Substitutions in a minibinder against the PLEKHA7 PH domain

The target was the PH domain of mouse pleckstrin homology domain-containing family A member 7 (PLEKHA7).

Target sequence: PVVVRGWLHKQDSSGMRLWKRRWFVLADYCLFYYKDSREEAVLGSIPLPSYVISPVAPEDRISRKYSFKAVHTGMRALIYSTTTAGSQMEHSGMRTYYFSADTLEDMNAWVRAMNQAAQ

Starting minibinder sequence: SEELRKIAAFYLLFLVFLYERAIKEGGNKKLFKIADKLFKSNQEALRKGDYKEFRKLAKKELGEDYDKYMKEFKEEMAKQ

Folding the sequences together gives this model.
């Protein structure tokens, strides 16, 4: 069943760091996002158990209010556990996601729900 | 649709299992690359509403290990 659905801004993966408003559905321990509330074509998905939900840090350089991030646990473990010859693995499905809610109340509700799915 | 999201979630969680296994095996780079490839295939399968190509790719990439990993994953899911 769906736990939460609603609008959030998500930072685009482009080098411009543009923010896009997406319709998110949290269901079955996964976050799915769409262009709008018609939920017609999924734009992407995030399996929350592989992520940690945390506040943004100053080094993230995020100026939007009510922001939070999802950081992939596998990326941290990979860096710790491998001694590569100067290369790191590229991980198109393991990127960090940055989110911004419209209100503090909305942010807290999303973070709480996402943390529950992530454990 | 809700049913399609459930199928997508099942396979996404399987991919989480594969990532965790790769880390446990000392950073198994081959398995990581397979999981990344399958993650992209899952997104396409969800968009198309058809998981036939995802399953074909998963069996091809994992070979004989596909049945083993899927069995182990299902056993872990059943414990929840």
């Amino acid at each position: 069943p769906v736990v939460v659905r609603g609008w959030l801004h998500k930072q685009d993966s482009s080098g411009m760091r543009l923010w896009k408003r997406r319709w998110f559905v949290l269901a079955d321990y996964c976050l799915f996002y769409y262009k709008d509330s018609r939920e017609e074509a999924v734009l992407g998905s995030i399996p929350l158990p592989s992520y940690v939900i945390s506040p943004v840090a100053p080094e993230d350089r995020i100026s939007r209010k009510y922001s939070f991030k999802a950081v992939h646990t596998g990326m941290r473990a990979l860096i710790y556990s491998t001694t590569t010859a100067g290369s790191q693995m590229e991980h198109s499905g393991m990127r960090t996601y940055y989110f911004s809610a419209d209100t503090l109340e909305d942010m807290n509700a999303w973070v709480r729900a996402m943390n529950q799915a992530a454990q | 649709s809700e049913e399609l999201r459930k199928i997508a979630a099942f396979y996404l969680l399987f991919l989480v299992f594969l990532y965790e296994r790769a880390i446990k095996e000392g950073g198994n780079k081959k398995l990581f690359k397979i999981a990344d490839k399958l993650f992209k295939s899952n997104q396409e399968a969800l968009r198309k509403g058809d998981y036939k190509e995802f399953r074909k790719l998963a069996k091809k990439e994992l070979g004989e290990d596909y049945d083993k990993y899927m069995k182990e994953f299902k056993e872990e899911m059943a414990k929840q």

All structures and outcomes described here were computed predictions, and none was checked by experiment.

The first step made L12->I and N42->L, and the binder's predicted affinity fell. In helix 1, I12 lay against target C30, F32 and P47, just as leucine had. In helix 2, N42 had grazed target S45, whereas L42 made no lasting contact. Elsewhere, binder F32 lost target M94 and binder L46 lost target F32. The packing may have loosened, though neither substitution could be blamed alone. The starting design remained the current lead.

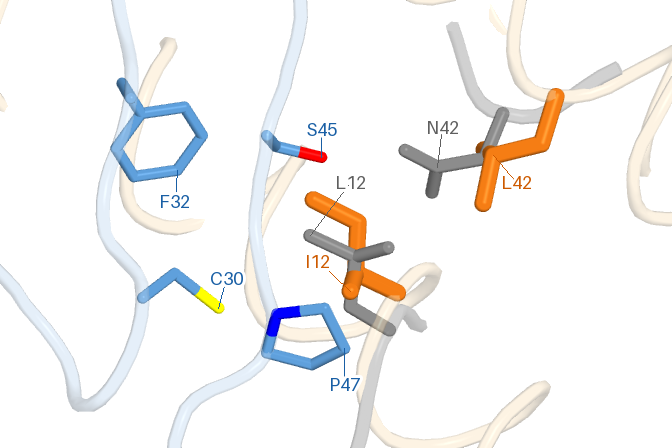
L12->I and N42->L, with old side chains in gray, new ones in orange, and target C30, F32, S45 and P47 in blue. Throughout, dashed lines are the polar contacts of just the one model drawn; only those that persist from model to model count as bonds in the text.

Given K29->M in helix 2, modelled binding rose. The lysine had only brushed target T84, while the methionine packed against target T82. An uncharged, flexible side chain probably suited this patch better. Along helix 1, binder Y19 gained packing and a hydrogen bond to the backbone of target G93, and binder E20 bonded to target S50 as binder V16 lost touch with it. M29 was carried forward.

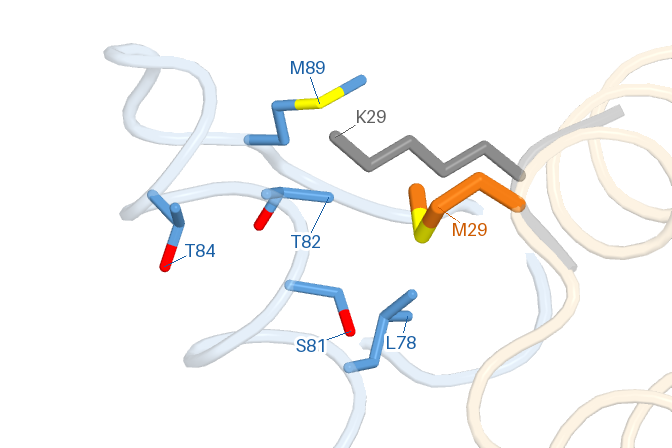
K29->M with target L78, S81, T82, T84 and M89.

With R5->V and K6->R, both in helix 1, the predicted interface was far worse than the current lead's. Binder R5, despite lying near the like charge of target R5, had rested on target F32, hydrogen-bonded to target Y34 and formed a salt bridge with target E39. Valine, short and nonpolar, kept only the packing. Binder position 6 skimmed target D28 with either side chain, so the lost polar contacts of binder R5 were the likelier cause. The pair was discarded.

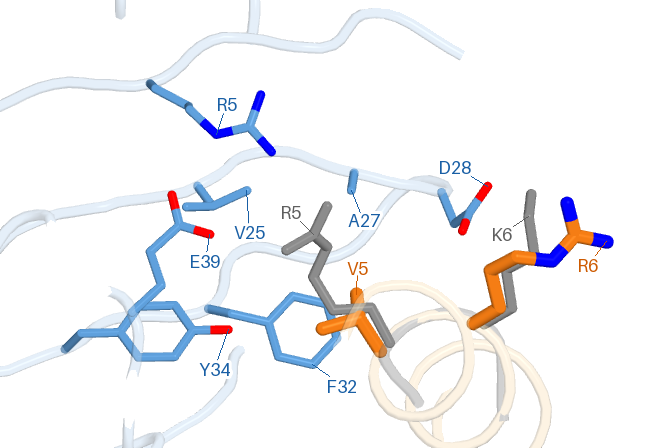
R5->V and K6->R with target R5, D28, F32, Y34 and E39.

Placed in the current lead, R47->L and Q80->S seemed unfavorable to predicted binding. In helix 2, R47 had lightly touched target V42 and L43, and leucine reached only the first. Binder position 80, in a loop, had no stable contact before or after. These small local changes explained little, although binder Y19 also lost its hold on target G93. Neither substitution was kept.

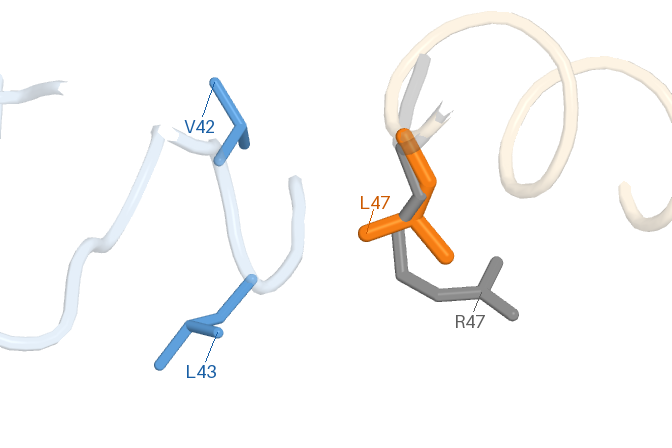
R47->L with target V42 and L43.

In terms of computed binding, L12->N made the binder superior to the current lead. Asparagine gave up leucine's contact with target F32, still packed against target C30 and P47, and added a hydrogen bond to target S45. This helix 1 site had looked hydrophobic, but a compact amide could apparently use the polar partner at its edge. Binder V16, F32 and D36 also gained packing on target M94, M75 and S92, respectively. Binder Y19 lost target G93 again, so that loss did not always accompany a worse result. N12 joined M29 in the current lead.

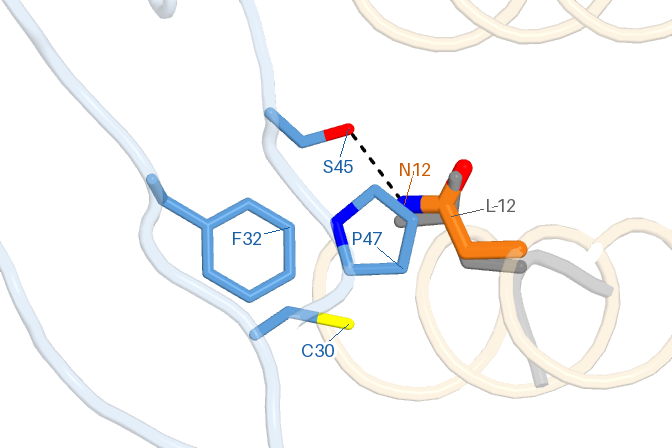
L12->N with target C30, F32, S45 and P47.

By the model's reckoning, the D36->E variant bound about as well as the current lead. From helix 2, aspartate had packed against target H91 and S92 and hydrogen-bonded to the backbone of target S92 and G93. Glutamate preserved all this and added a bond to target S92, while binder F32 lost target M75. The target loop appeared to accept a carboxylate at either length. D36 stayed.

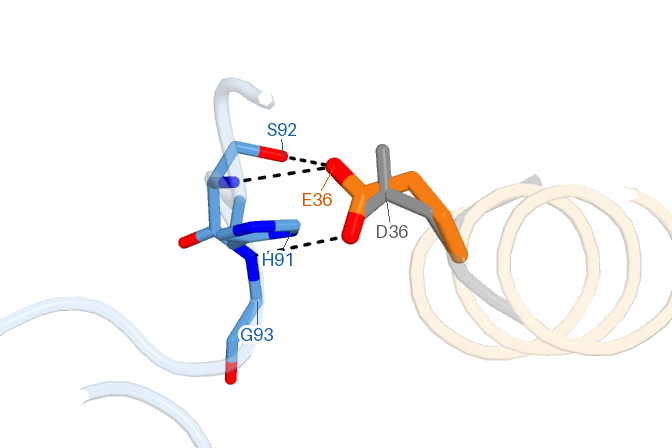
D36->E with target H91, S92 and G93.

When the binder carried R5->A and Q43->Y, its expected affinity fell sharply. The variant could not be placed on the target with confidence, so its contacts were unknown. Alanine could not supply the bonds that binder R5 had made to target Y34 and E39, and in helix 2 a bulky ring replaced a glutamine that had bonded to both the backbone and side chain of target S45. Removing two polar anchors together was a plausible cause, but their shares could not be separated. Both substitutions were dropped.

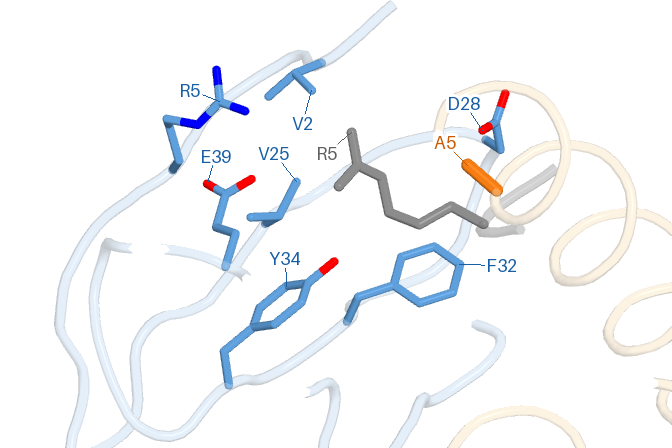
R5->A, with the variant laid onto the earlier design's pose, near target R5, F32, Y34 and E39.

Given A9->R in helix 1 and F39->L in helix 2, predicted binding dropped steeply. Arginine packed against target D28 and Y29, where alanine had made only glancing contacts. Binder F39 had lain across target P47, G93 and M94, but leucine met only target S92. Binder Q43 also lost its bond to the backbone of target S45. Either the missing ring or the added bulk at position 9 could have disturbed the fit, and the current lead was unchanged.

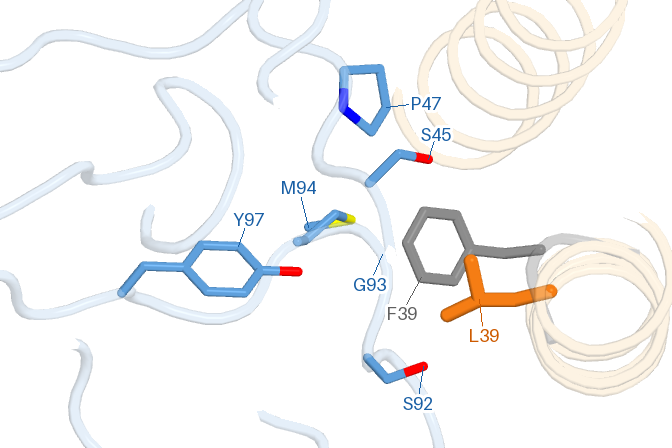
F39->L with target S45, P47, S92, G93, M94 and Y97.

The interface computed for N12->Y with R47->V was far worse than the current lead's. Tyrosine retained the contacts with target C30 and P47 and a hydrogen bond to target S45, yet its neighbors lost theirs: binder A8 left target F32, and binder V16 left target P47 and M94. The large ring may have propped helix 1 away from the surface. Valine also removed the packing and backbone hydrogen bond that binder R47 made with target L43 in the current lead. Either change could have mattered, and neither was retained.

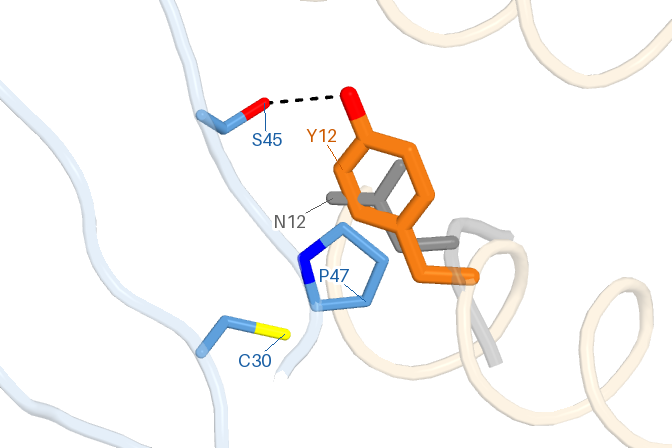
N12->Y with target C30, S45 and P47.

L46->I, in helix 2, appeared unfavorable to modelled binding. Leucine had fitted against target F32, V42 and G44, while isoleucine kept only target V42. The two side chains are equal in size, but isoleucine branches closer to the backbone, so shape probably mattered here beyond hydrophobicity. L46 remained.

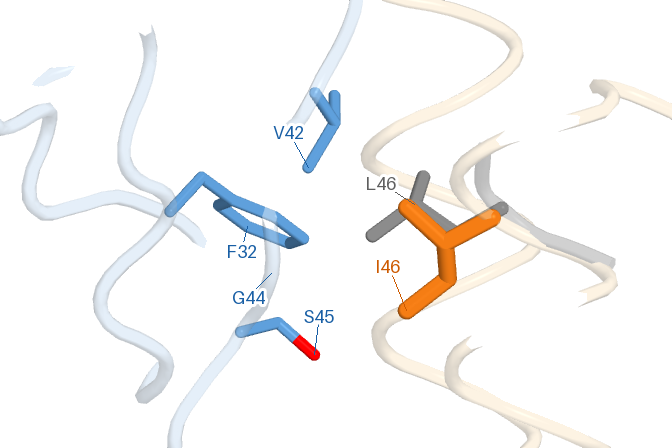
L46->I with target F32, V42, G44 and S45.

For predicted binding, Y19->F together with L46->I made the binder far inferior to the current lead. I46 again reached only target V42, and in helix 1, F19 lay against target M94 as tyrosine had. Binder V16 lost target M94, and binder D36 and R47 lost bonds to the backbone of target S92 and L43, respectively. Since L46->I alone had cost less, removing the tyrosine hydroxyl seemed to add to the damage. The local contacts did not show why, as Y19 made no hydrogen bond to the target in that lead. The pair was set aside.

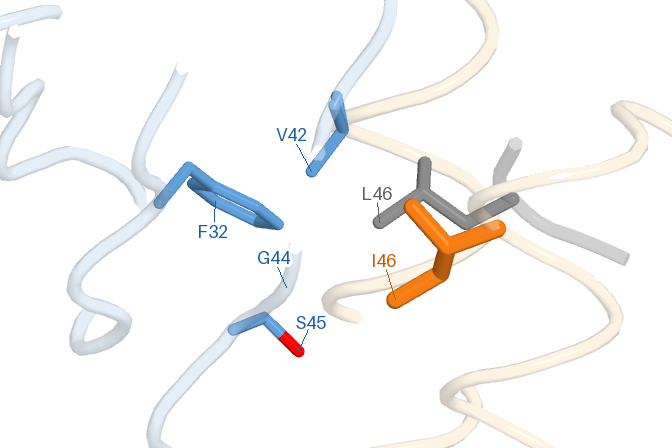
L46->I in the paired variant, with target F32, V42, G44 and S45.

The model judged the variant with A9->S and K40->D a stronger binder than the current lead. In helix 1, serine turned alanine's faint contact into a hydrogen bond with the backbone of target D28. In helix 2, lysine had found no steady partner, whereas aspartate bonded to target S92. Binder Y19 regained target G93, though binder F39 lost target P47. Both short polar side chains plausibly helped, but neither was tested alone. S9 and D40 were carried forward together.

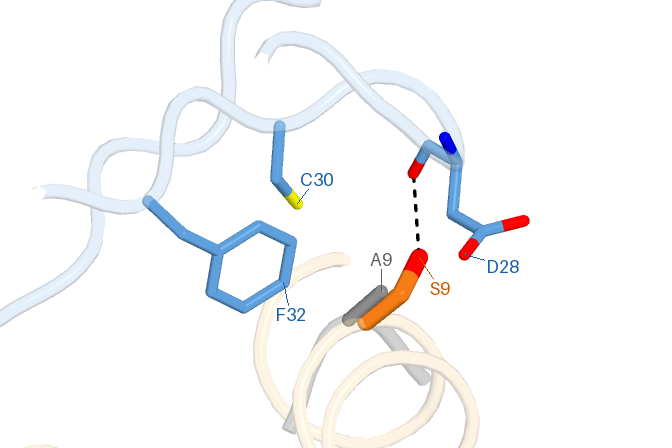
A9->S with target D28, C30 and F32.

With the binder carrying D36->H, its computed affinity declined. Histidine packed against target S92 and M94 but made neither of aspartate's bonds to the backbone of target S92 and G93. Binder V16, Y19 and F32 each lost a contact too. A carboxylate readily accepts hydrogen bonds from backbone amides, which could explain why glutamate had been tolerated and histidine was not. D36 was kept.

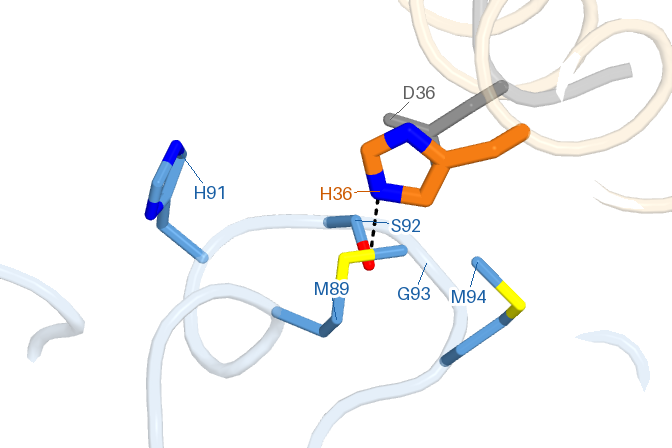
D36->H with target M89, H91, S92, G93 and M94.

Predicted binding, given A8->K and F39->Y, went down. Both new residues kept the old partners, binder K8 against target F32 and binder Y39 against target S92 and G93. However, binder R5 lost its bonds to target Y34 and E39, and binder D40 lost its bond to target S92. A second positive charge one helical turn from binder R5 may have unsettled it, although this step could not apportion the loss. Neither substitution was adopted.

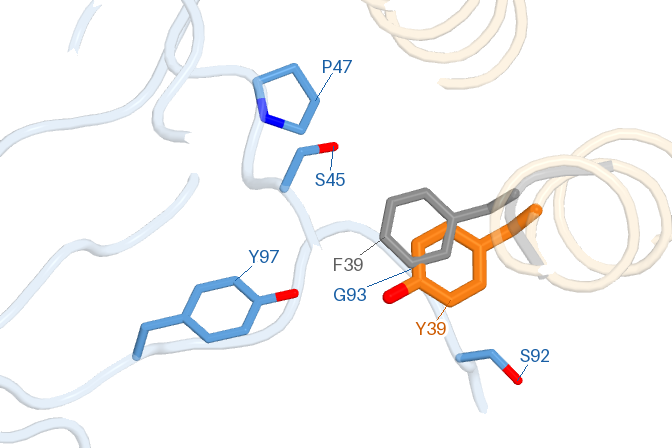
F39->Y with target S45, P47, S92, G93 and Y97.

The modelled interface for S41->A was about equal to the current lead's. Neither serine nor alanine at this helix 2 position made sustained contact with the target, which fitted the lack of effect. S41 stayed.

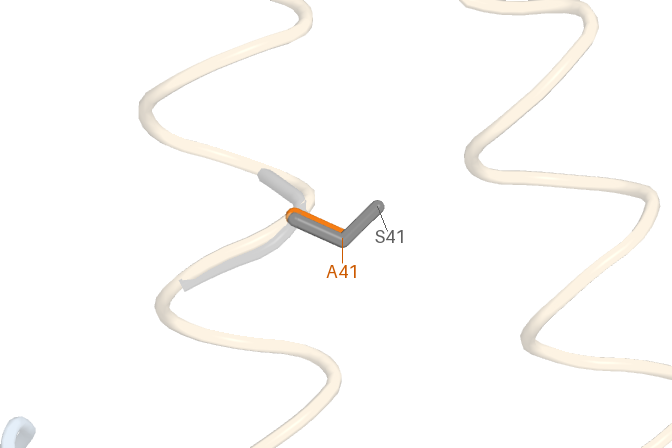
S41->A, with no target residue close enough to be drawn.

On its own in the current lead, F39->Y seemed to weaken predicted binding. Tyrosine hydrogen-bonded to target Y97 and the backbone of target S45, and its packing shifted from target S92 and G93 to target P47, G93 and M94. Meanwhile binder Y19 lost target G93, and binder M29 traded target M89 for T82. Accommodating the hydroxyl may have cost more elsewhere than the new bonds returned. F39 remained.

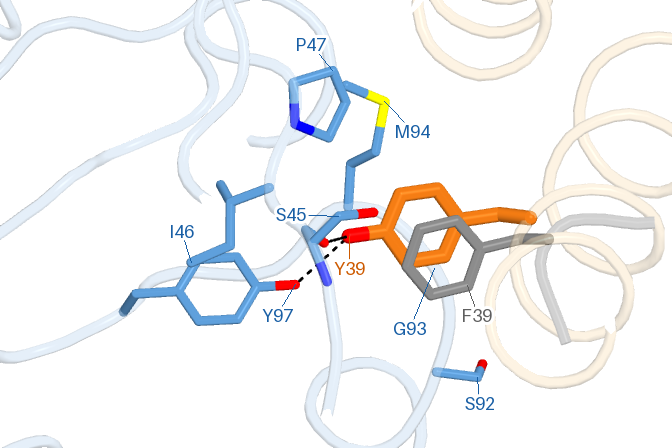
F39->Y with target S45, P47, S92, G93, M94 and Y97.

In expected binding, E76->Q left the binder on par with the current lead. This helix 4 position had no stable target contact with or without its charge. Binder M29 lost its contact with target M89, at no evident cost. The substitution was not kept.

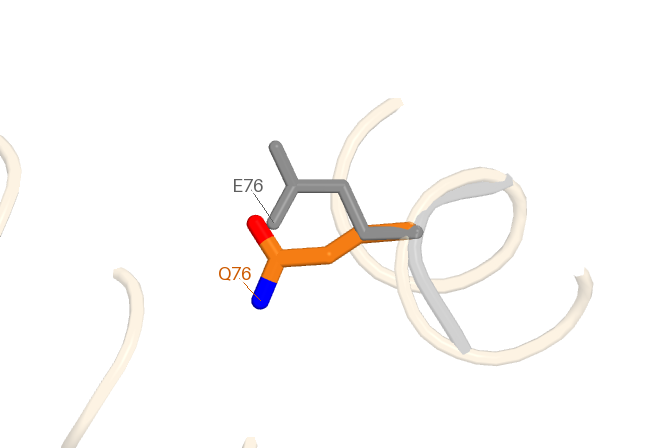
E76->Q, with no target residue near enough to be shown.

The best design overall carried A9->S, L12->N, K29->M and K40->D. It was predicted to bind far better than the starting design, and its interface was modelled with confidence.

Final sequence: SEELRKIASFYNLFLVFLYERAIKEGGNMKLFKIADKLFDSNQEALRKGDYKEFRKLAKKELGEDYDKYMKEFKEEMAKQ

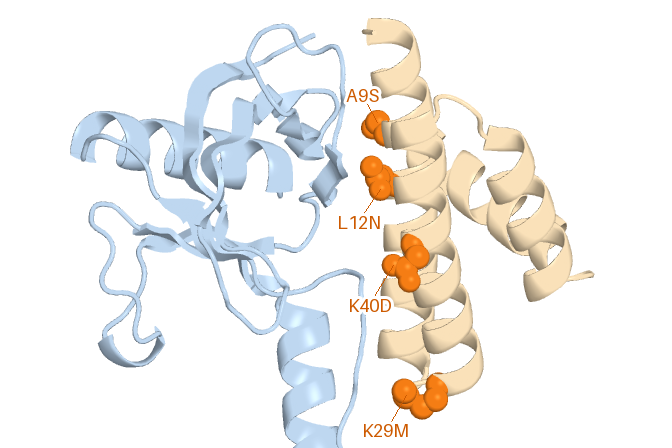
The whole final complex, with the target in pale blue, the binder in pale orange and the side chains that differ from the start as orange spheres.

On binder helix 1, the predictions favored arginine at 5 to reach target Y34 and E39, and a compact amide at 12 to bond with target S45. They also leaned toward serine at 9 beside target D28 and tyrosine at 19 near target G93 and M94. On helix 2, they favored methionine over lysine at 29, a carboxylate at 36 for the backbone of target S92 and G93, phenylalanine at 39, and leucine at 46 against target F32, V42 and G44. Binder D40, Q43 and R47 supplied hydrogen bonds to target S92, S45 and L43, although the evidence for them, as for positions 5, 9 and 19, came from paired substitutions.

The predictions disfavored histidine at binder position 36, tyrosine at 39 and isoleucine at 46, and, less certainly, short nonpolar residues at 5 or 47 and bulky ones at 9 or 12. Changes away from the interface, at 41 and 76, offered nothing. Overall, they favored short polar side chains where a target partner lay within reach, with the shapes of the packing residues at 39 and 46 left intact.